Interviewer: The target is the ATP synthase epsilon chain from Periweissella cryptocerci, with this sequence: MIMNTITVSLTTPDGVNQTYSSVRMLTFGTSAGYETVMANHVPVIAVLGIEVMRLTFADYSIKQVFVNDGVLEFKDSAAIIVAQTSEDQDKIDLVRAQAAKERAESRLSNDEFDQKRAEVALKKAMTRIKTVTGL

The starting minibinder is: MELEVIEYEEVSPNIRRYIIKFPGRPDVEVEAEFVRRPDDGDKLHRILRLSEPLSTPELAAGVFALQAAARRRR

Predicted starting complex, target first:
């Protein structure tokens, strides 16, 4: 069976340079919520937040990727993504992510810390955990 | 790279037009869509139109410059 697929390219300034082939669906998070592109989707340029990105491959296997702020351009059955940072689910250290979550939570309970920075740190930690665990 | 952006039109509360000044090429007009958050200000959501195509590095730099401009707007 031949299925329409897309390619997904992901780069970051700190050296992530990953290409995923045979992707059936790409789901990504924006300020307006999660959105999905598939082959023959109309061109779009979307801005990504701190969210889990999900790739569903032609064989229906799934890969999840942590994305921290980026831009996605989709056209001609190709998604090109540049993000500030990104981590494949297989590269995330769950123990360190849980520790980061606990540190951010502690800082939110103490008004001597920058609350905005602590909220962002908590969002990143929880999103990393979700990338690994699925929920 | 840090780019100069100039907002020149508010099409609607959520759609604004900018000029982005890139080194070594003509200025590029951009129509951008934002999502308003009550407690978090405006968030850049989509680029609706570009007057000229941008390379991938140019697009990333432009998006980040637009986000910075939106944060300074109020």
């Amino acid at each position: 069976m031949i299925m329409n697929t897309i390619t997904v390219s992901l780069t970051t300034p700190d050296g992530v340079n990953q290409t995923y082939s045979s992707v059936r669906m790409l789901t990504f998070g924006t300020s307006a919520g999660y959105e999905t592109v598939m082959a023959n989707h109309v061109p779009v340029i979307a801005v990504l937040g701190i969210e889990v990105m999900r790739l569903t491959f032609a064989d229906y296997s799934i890969k999840q990727v942590f994305v921290n702020d980026g831009v996605l351009e989709f056209k001609d059955s190709a998604a090109i993504i540049v993000a500030q940072t990104s981590e494949d689910q297989d590269k995330i250290d769950l123990v360190r992510a849980q520790a980061a979550k606990e540190r951010a939570e502690s800082r939110l309970s103490n008004d001597e810390f920058d609350q905005k920075r602590a909220e962002v740190a908590l969002k990143k930690a929880m999103t990393r955990i979700k990338t690994v665990t699925g929920l | 790279m840090e780019l100069e952006v100039i907002e020149y039109e508010e099409v609607s509360p959520n759609i604004r037009r900018y000029i982005i000044k890139f080194p070594g090429r003509p200025d590029v007009e951009v129509e951008a869509e934002f999502v308003r958050r009550p407690d978090d200000g405006d968030k850049l959501h989509r680029i609706l139109r570009l007057s000229e195509p941008l390379s991938t590095p140019e697009l990333a730099a432009g998006v980040f410059a637009l986000q910075a401009a939106a944060r300074r707007r109020r």

Designer: All the structures and binding effects we discuss are computed predictions, not measurements.

Interviewer: The first mutant is Leu50→Trp in the binder. How does it fare?

Designer: It is far inferior by the score, so the starting design remains the reference. Leu50, on the binder's fourth strand, only grazes the target's Ile45. With tryptophan there, the complex has no reliably predicted arrangement. The large ring may not fit, but there are no dependable new contacts to confirm that.

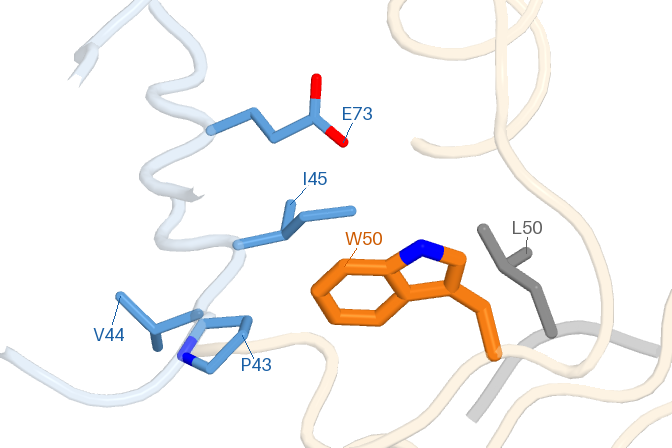
Leu50→Trp near the target's Pro43, Val44, Ile45 and Glu73, with the old side chain gray, the new one orange and target residues blue. Each close-up shows one of several predicted models, with close polar atoms joined by dashes; the text goes by what most predictions agree on, which may be fewer bonds.

Interviewer: What about Thr56→Pro, in the binder's first helix?

Designer: That mutant is superior by the score and becomes the reference. Threonine rests against the target's Val82, whereas proline meets Ile80. Proline offers a nonpolar ring to these hydrophobic strand residues, and it also restricts the backbone, which may help early in a helix.

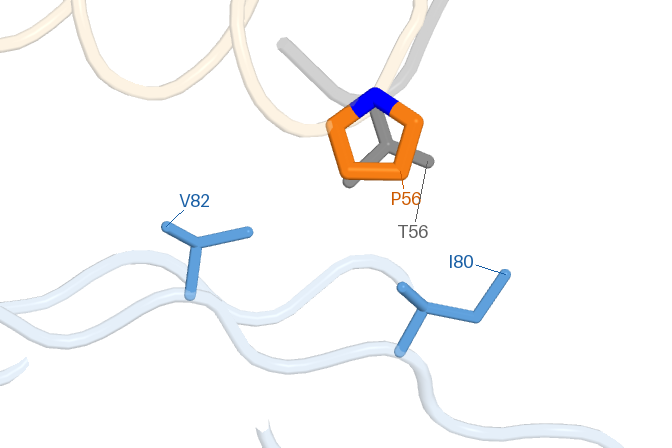
Thr56→Pro beside the target's Ile80 and Val82.

Interviewer: With Pro56 in place, what does Asp40→Asn do?

Designer: By the score it is inferior, and we keep aspartate. Asp40, on the binder's fourth strand, forms a salt bridge with Lys116 in a target helix. Asparagine has a similar shape but no charge, and makes no lasting contact with the target. Losing that attraction probably accounts for the decline.

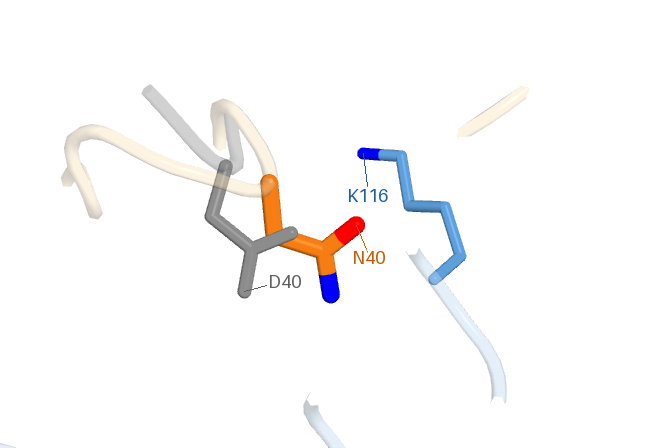
Asp40→Asn with the target's Lys116.

Interviewer: How does Leu50→Phe compare with the reference?

Designer: It is inferior by a wide margin. Leucine's light touch on the target's Ile45 again gives way to a complex that cannot be placed with confidence. Two aromatic residues behaving alike suggest that this position has little tolerance for a rigid ring, however minor its contact looks.

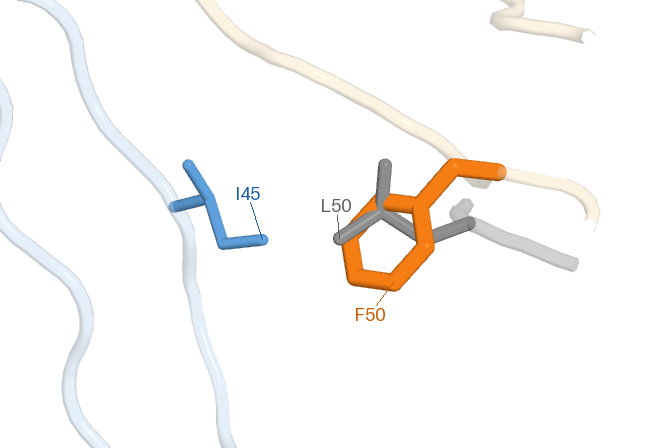
Leu50→Phe next to the target's Ile45.

Interviewer: And Ala60→Leu, in the binder's first helix?

Designer: The score rates it superior, so Leu60 joins Pro56 in the reference. Alanine reaches only the target's Val82, while leucine also covers Pro13 and Gly70, apparently filling spare room. Nearby, the binder's Phe64 gains contact with the target's Asp69 and Gln84, and Pro56 shifts from the target's Ile80 to Val82. The binder's Asp40 loses its salt bridge to Lys116, so that pairing is evidently dispensable in this setting.

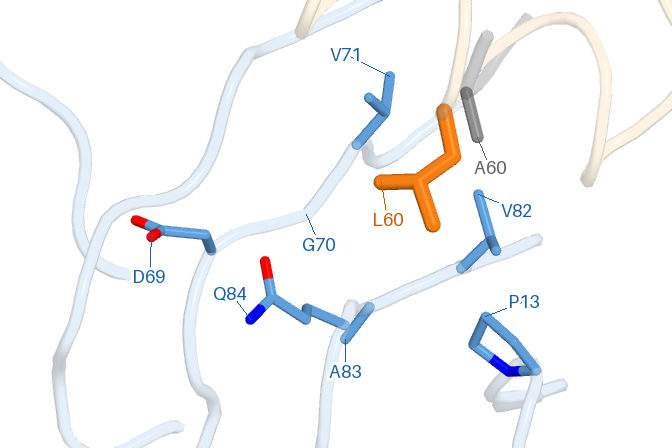
Ala60→Leu among the target's Pro13, Asp69, Gly70, Val71, Val82, Ala83 and Gln84.

Interviewer: What happens with Leu60→Tyr?

Designer: This one is inferior by the score. Tyrosine keeps the target's Val82, trades Pro13 and Gly70 for Val71 and Ala83, and hydrogen-bonds to the backbone of Gln84. Meanwhile the binder's Phe64 leaves Gln84, and its Pro56 slides back from Val82 to Ile80. I infer that the ring shifts how the helix sits, at a cost the new hydrogen bond does not repay.

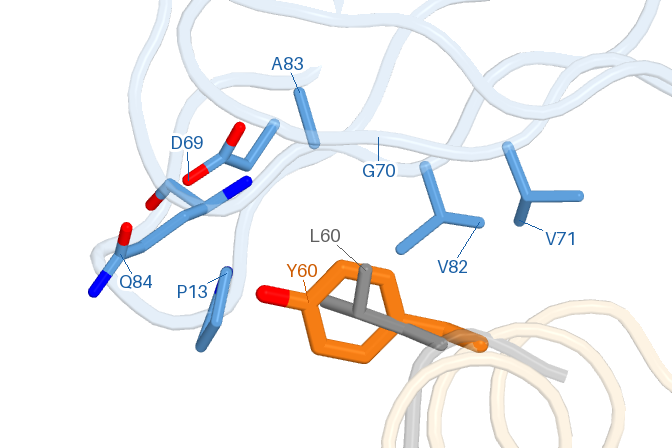
Leu60→Tyr with the target's Pro13, Asp69, Gly70, Val71, Val82, Ala83 and Gln84.

Interviewer: And Leu60→Val at the same position?

Designer: Far inferior by the score, so leucine stays. Valine touches only the target's Val82, as alanine does, and the binder's Phe64 loses both Asp69 and Gln84 on the target. Valine is shorter than leucine and branches close to the backbone, which suits helices less well. The site seems to favor leucine's particular reach and shape.

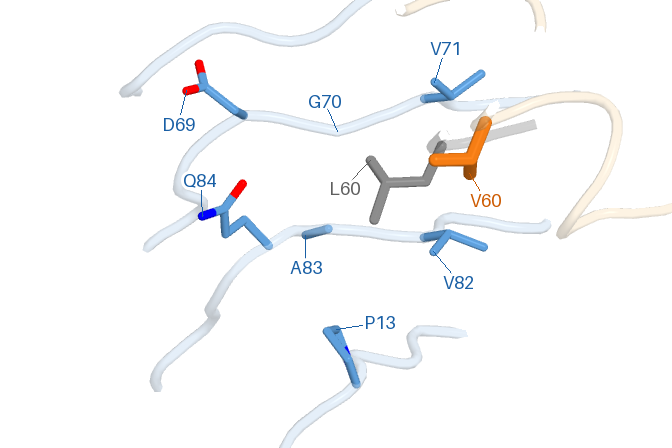
Leu60→Val amid the target's Pro13, Asp69, Gly70, Val71, Val82, Ala83 and Gln84.

Interviewer: Where does the binder's Pro56→His come out?

Designer: It comes out inferior to the reference. Proline lies against the target's Val82, and histidine spans both Ile80 and Val82. The binder's Val35 also picks up the target's Ala32. Broader contact brings no predicted benefit here, perhaps because histidine is more polar and lacks proline's hold on the backbone.

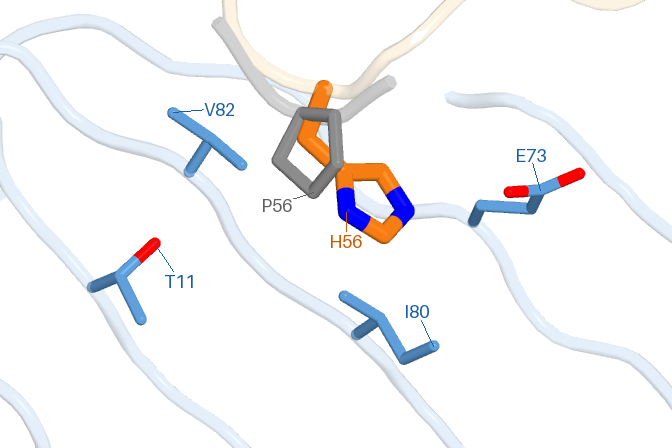
Pro56→His near the target's Thr11, Glu73, Ile80 and Val82.

Interviewer: What is the result of Lys43→Leu, on the binder's fourth strand?

Designer: The score is essentially level, and the reference keeps lysine. Either side chain leans on Ser31 in a target loop. That suggests the contact needs only a stretch of hydrocarbon, with lysine's positive charge contributing little.

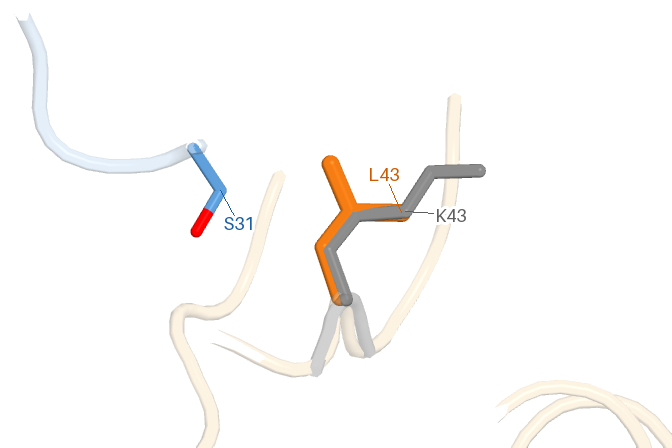
Lys43→Leu beside the target's Ser31.

Interviewer: Further along that strand, how does Ile47→Gln do?

Designer: It is greatly inferior by the score. The binder's Ile47 meets the target's Ile45 through both a backbone-to-backbone hydrogen bond and side-chain packing. With glutamine, the prediction settles on no trustworthy binding mode. Glutamine has the same backbone groups, so the hydrophobic, strand-favoring side chain is probably what supports the pairing.

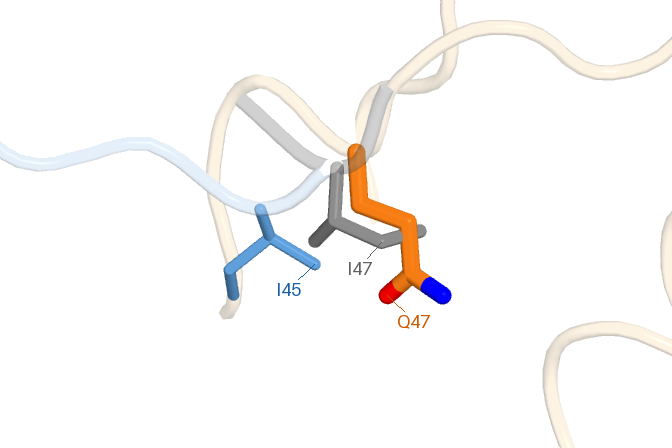
Ile47→Gln against the target's Ile45.

Interviewer: What does the score make of His45→Lys in the binder?

Designer: The mutant is far inferior. His45, also on the fourth strand, hydrogen-bonds to the target's Thr30 and Glu35, nestles against Thr30 and Ala32, and pairs its backbone with that of the target's Val47. Lysine retains only the Ala32 contact and the backbone pairing. Despite its positive charge, it forms no salt bridge with Glu35. Its long chain may put the polar tip in the wrong place for this loop.

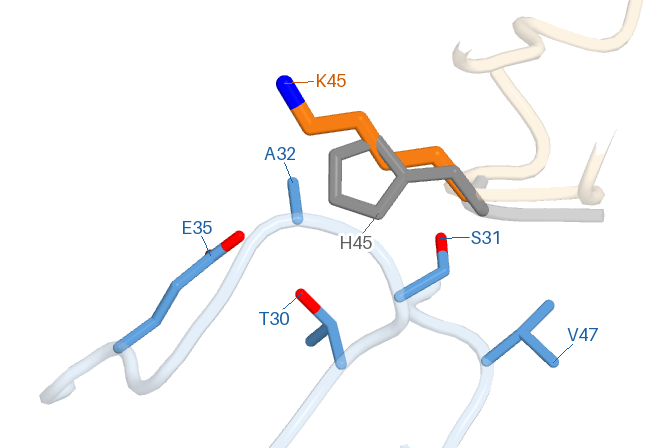
His45→Lys with the target's Thr30, Ser31, Ala32, Glu35 and Val47.

Interviewer: How about the binder's Ile47→Arg?

Designer: By the score, that is heavily inferior. As with glutamine, no credible complex emerges to replace isoleucine's packing and backbone bond with the target's Ile45. Both replacements are long and polar, which supports the inference that this position needs a compact hydrophobic residue.

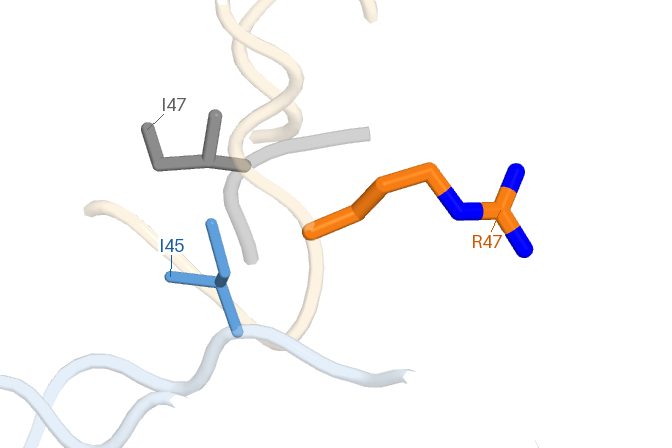
Ile47→Arg next to the target's Ile45.

Interviewer: In the binder's first helix, what does Pro56→Val give?

Designer: A far inferior mutant by the score, so proline stays. Both residues touch the target's Val82, and the contacts do not explain the gap. Since proline outranks threonine, histidine and valine in their respective comparisons, its backbone geometry is a likelier explanation than hydrophobicity alone.

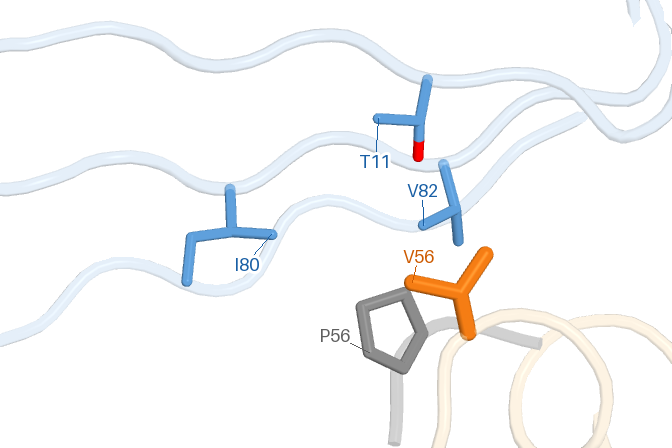
Pro56→Val near the target's Thr11, Ile80 and Val82.

Interviewer: What about His45→Asp in the binder?

Designer: It is superior by the score, and the reference now carries Asp45 with Pro56 and Leu60. Aspartate gives up histidine's bond to the target's Glu35 and its packing on the loop. It keeps the Thr30 hydrogen bond and the Val47 backbone pairing, and adds hydrogen bonds to the backbone of Ser31 and Ala32. A short carboxylate seems well placed to accept bonds from the loop's amides, which lysine cannot do. The binder's Val35 also gains contact with Ser31 and Ala32, while its Arg46 and Leu60 lose the target's Val44 and Pro13, respectively.

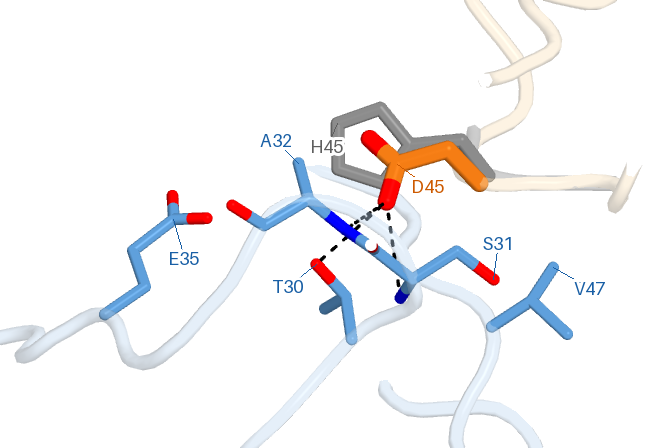
His45→Asp among the target's Thr30, Ser31, Ala32, Glu35 and Val47.

Interviewer: How does Leu59→Gly, in the binder's first helix, compare?

Designer: The score makes it far inferior. Leucine sits on the target's Ile45 and Val71, while glycine merely brushes Val71. Removing the side chain probably leaves a hydrophobic gap and loosens the helix. The binder's Leu44 gains a backbone hydrogen bond to the target's Ser31, Asp45 presses against that serine, and Leu60 regains the target's Pro13, but these do not compensate.

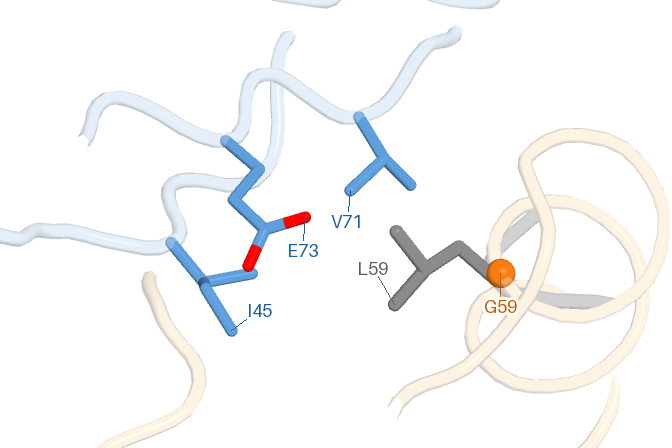
Leu59→Gly facing the target's Ile45, Val71 and Glu73.

Interviewer: And Phe64→Arg, further along that helix?

Designer: It is about even by the score, so phenylalanine is retained. The ring lies against the target's Asp69 and Gln84. Arginine hydrogen-bonds to Gln84 instead, with no salt bridge to Asp69, and the binder's Leu60 loses the target's Gly70. This polar patch appears to accept either packing or hydrogen bonding.

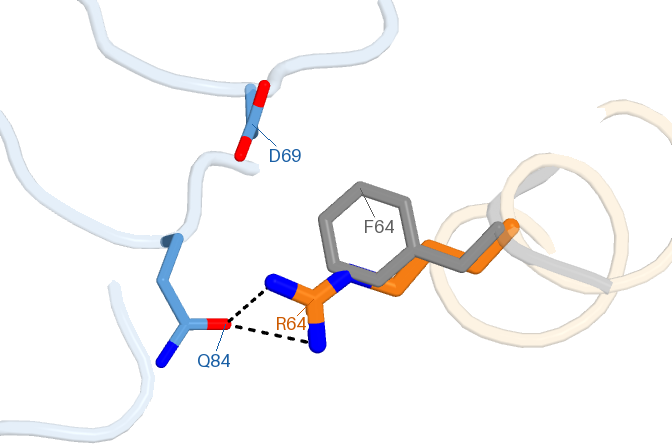
Phe64→Arg beside the target's Asp69 and Gln84.

Interviewer: What does the binder's Val63→Phe do?

Designer: It is inferior by the score, and valine stays. In the same helix, Val63 fits against the target's Val47 and Val71. Phenylalanine keeps both and reaches Asp69. The binder's Leu60 moves from the target's Gly70 to Pro13, and its Asp45 gains packing on the target's Ser31. The extra bulk may nudge the helix out of a snug fit.

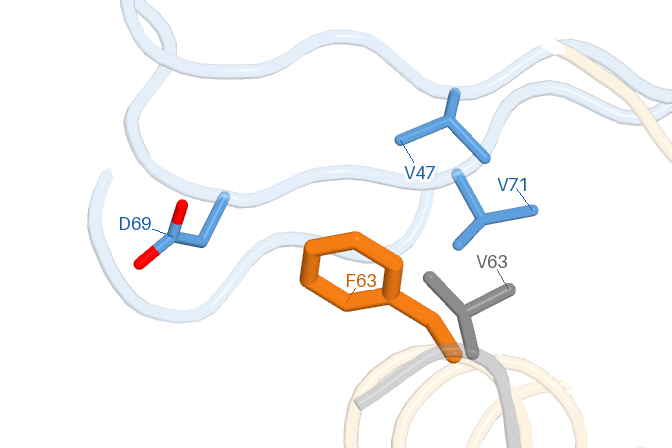
Val63→Phe with the target's Val47, Asp69 and Val71.

Interviewer: Which design is best overall?

Designer: The one carrying His45→Asp + Thr56→Pro + Ala60→Leu. It is far superior to the start by the score, and its interface is predicted with confidence. Its sequence is: MELEVIEYEEVSPNIRRYIIKFPGRPDVEVEAEFVRRPDDGDKLDRILRLSEPLSPPELLAGVFALQAAARRRR

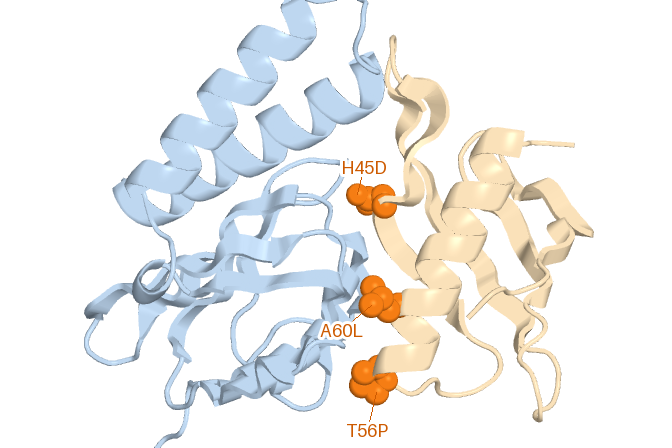
The whole final complex, with the target pale blue, the binder pale orange and the side chains that differ from the start as orange spheres.

Interviewer: So what does this target want from a binder?

Designer: The predictions favor a strand that pairs with the target's backbone at Ile45 and Val47, beside a helix that covers its hydrophobic strand residues. On the binder's strand, that means a hydrophobic isoleucine at 47, leucine at 50, and a short hydrogen-bond acceptor, aspartate, at 45 to engage the target's loop from Thr30 to Ala32. The binder's Val35 and Arg37 also meet that loop, Leu44 touches the target's Val47, and Arg46 forms a salt bridge with the target's Glu35, though no mutant tests those positions.

In the binder's helix, the predictions favor proline at 56 against the target's Val82, leucine at 59 on Ile45 and Val71, leucine at 60 on Gly70 and Val82, and a small valine at 63 on Val47 and Val71. Binder positions 43 and 64 each tolerate the one alternative tried.

They disfavor aromatic rings at 50, 60 and 63, long polar side chains at 47, lysine at 45, glycine at 59, histidine at 56, and valine at 56 or 60. For predicted binding, a side chain that fits its site matters more than one that simply touches more of the target.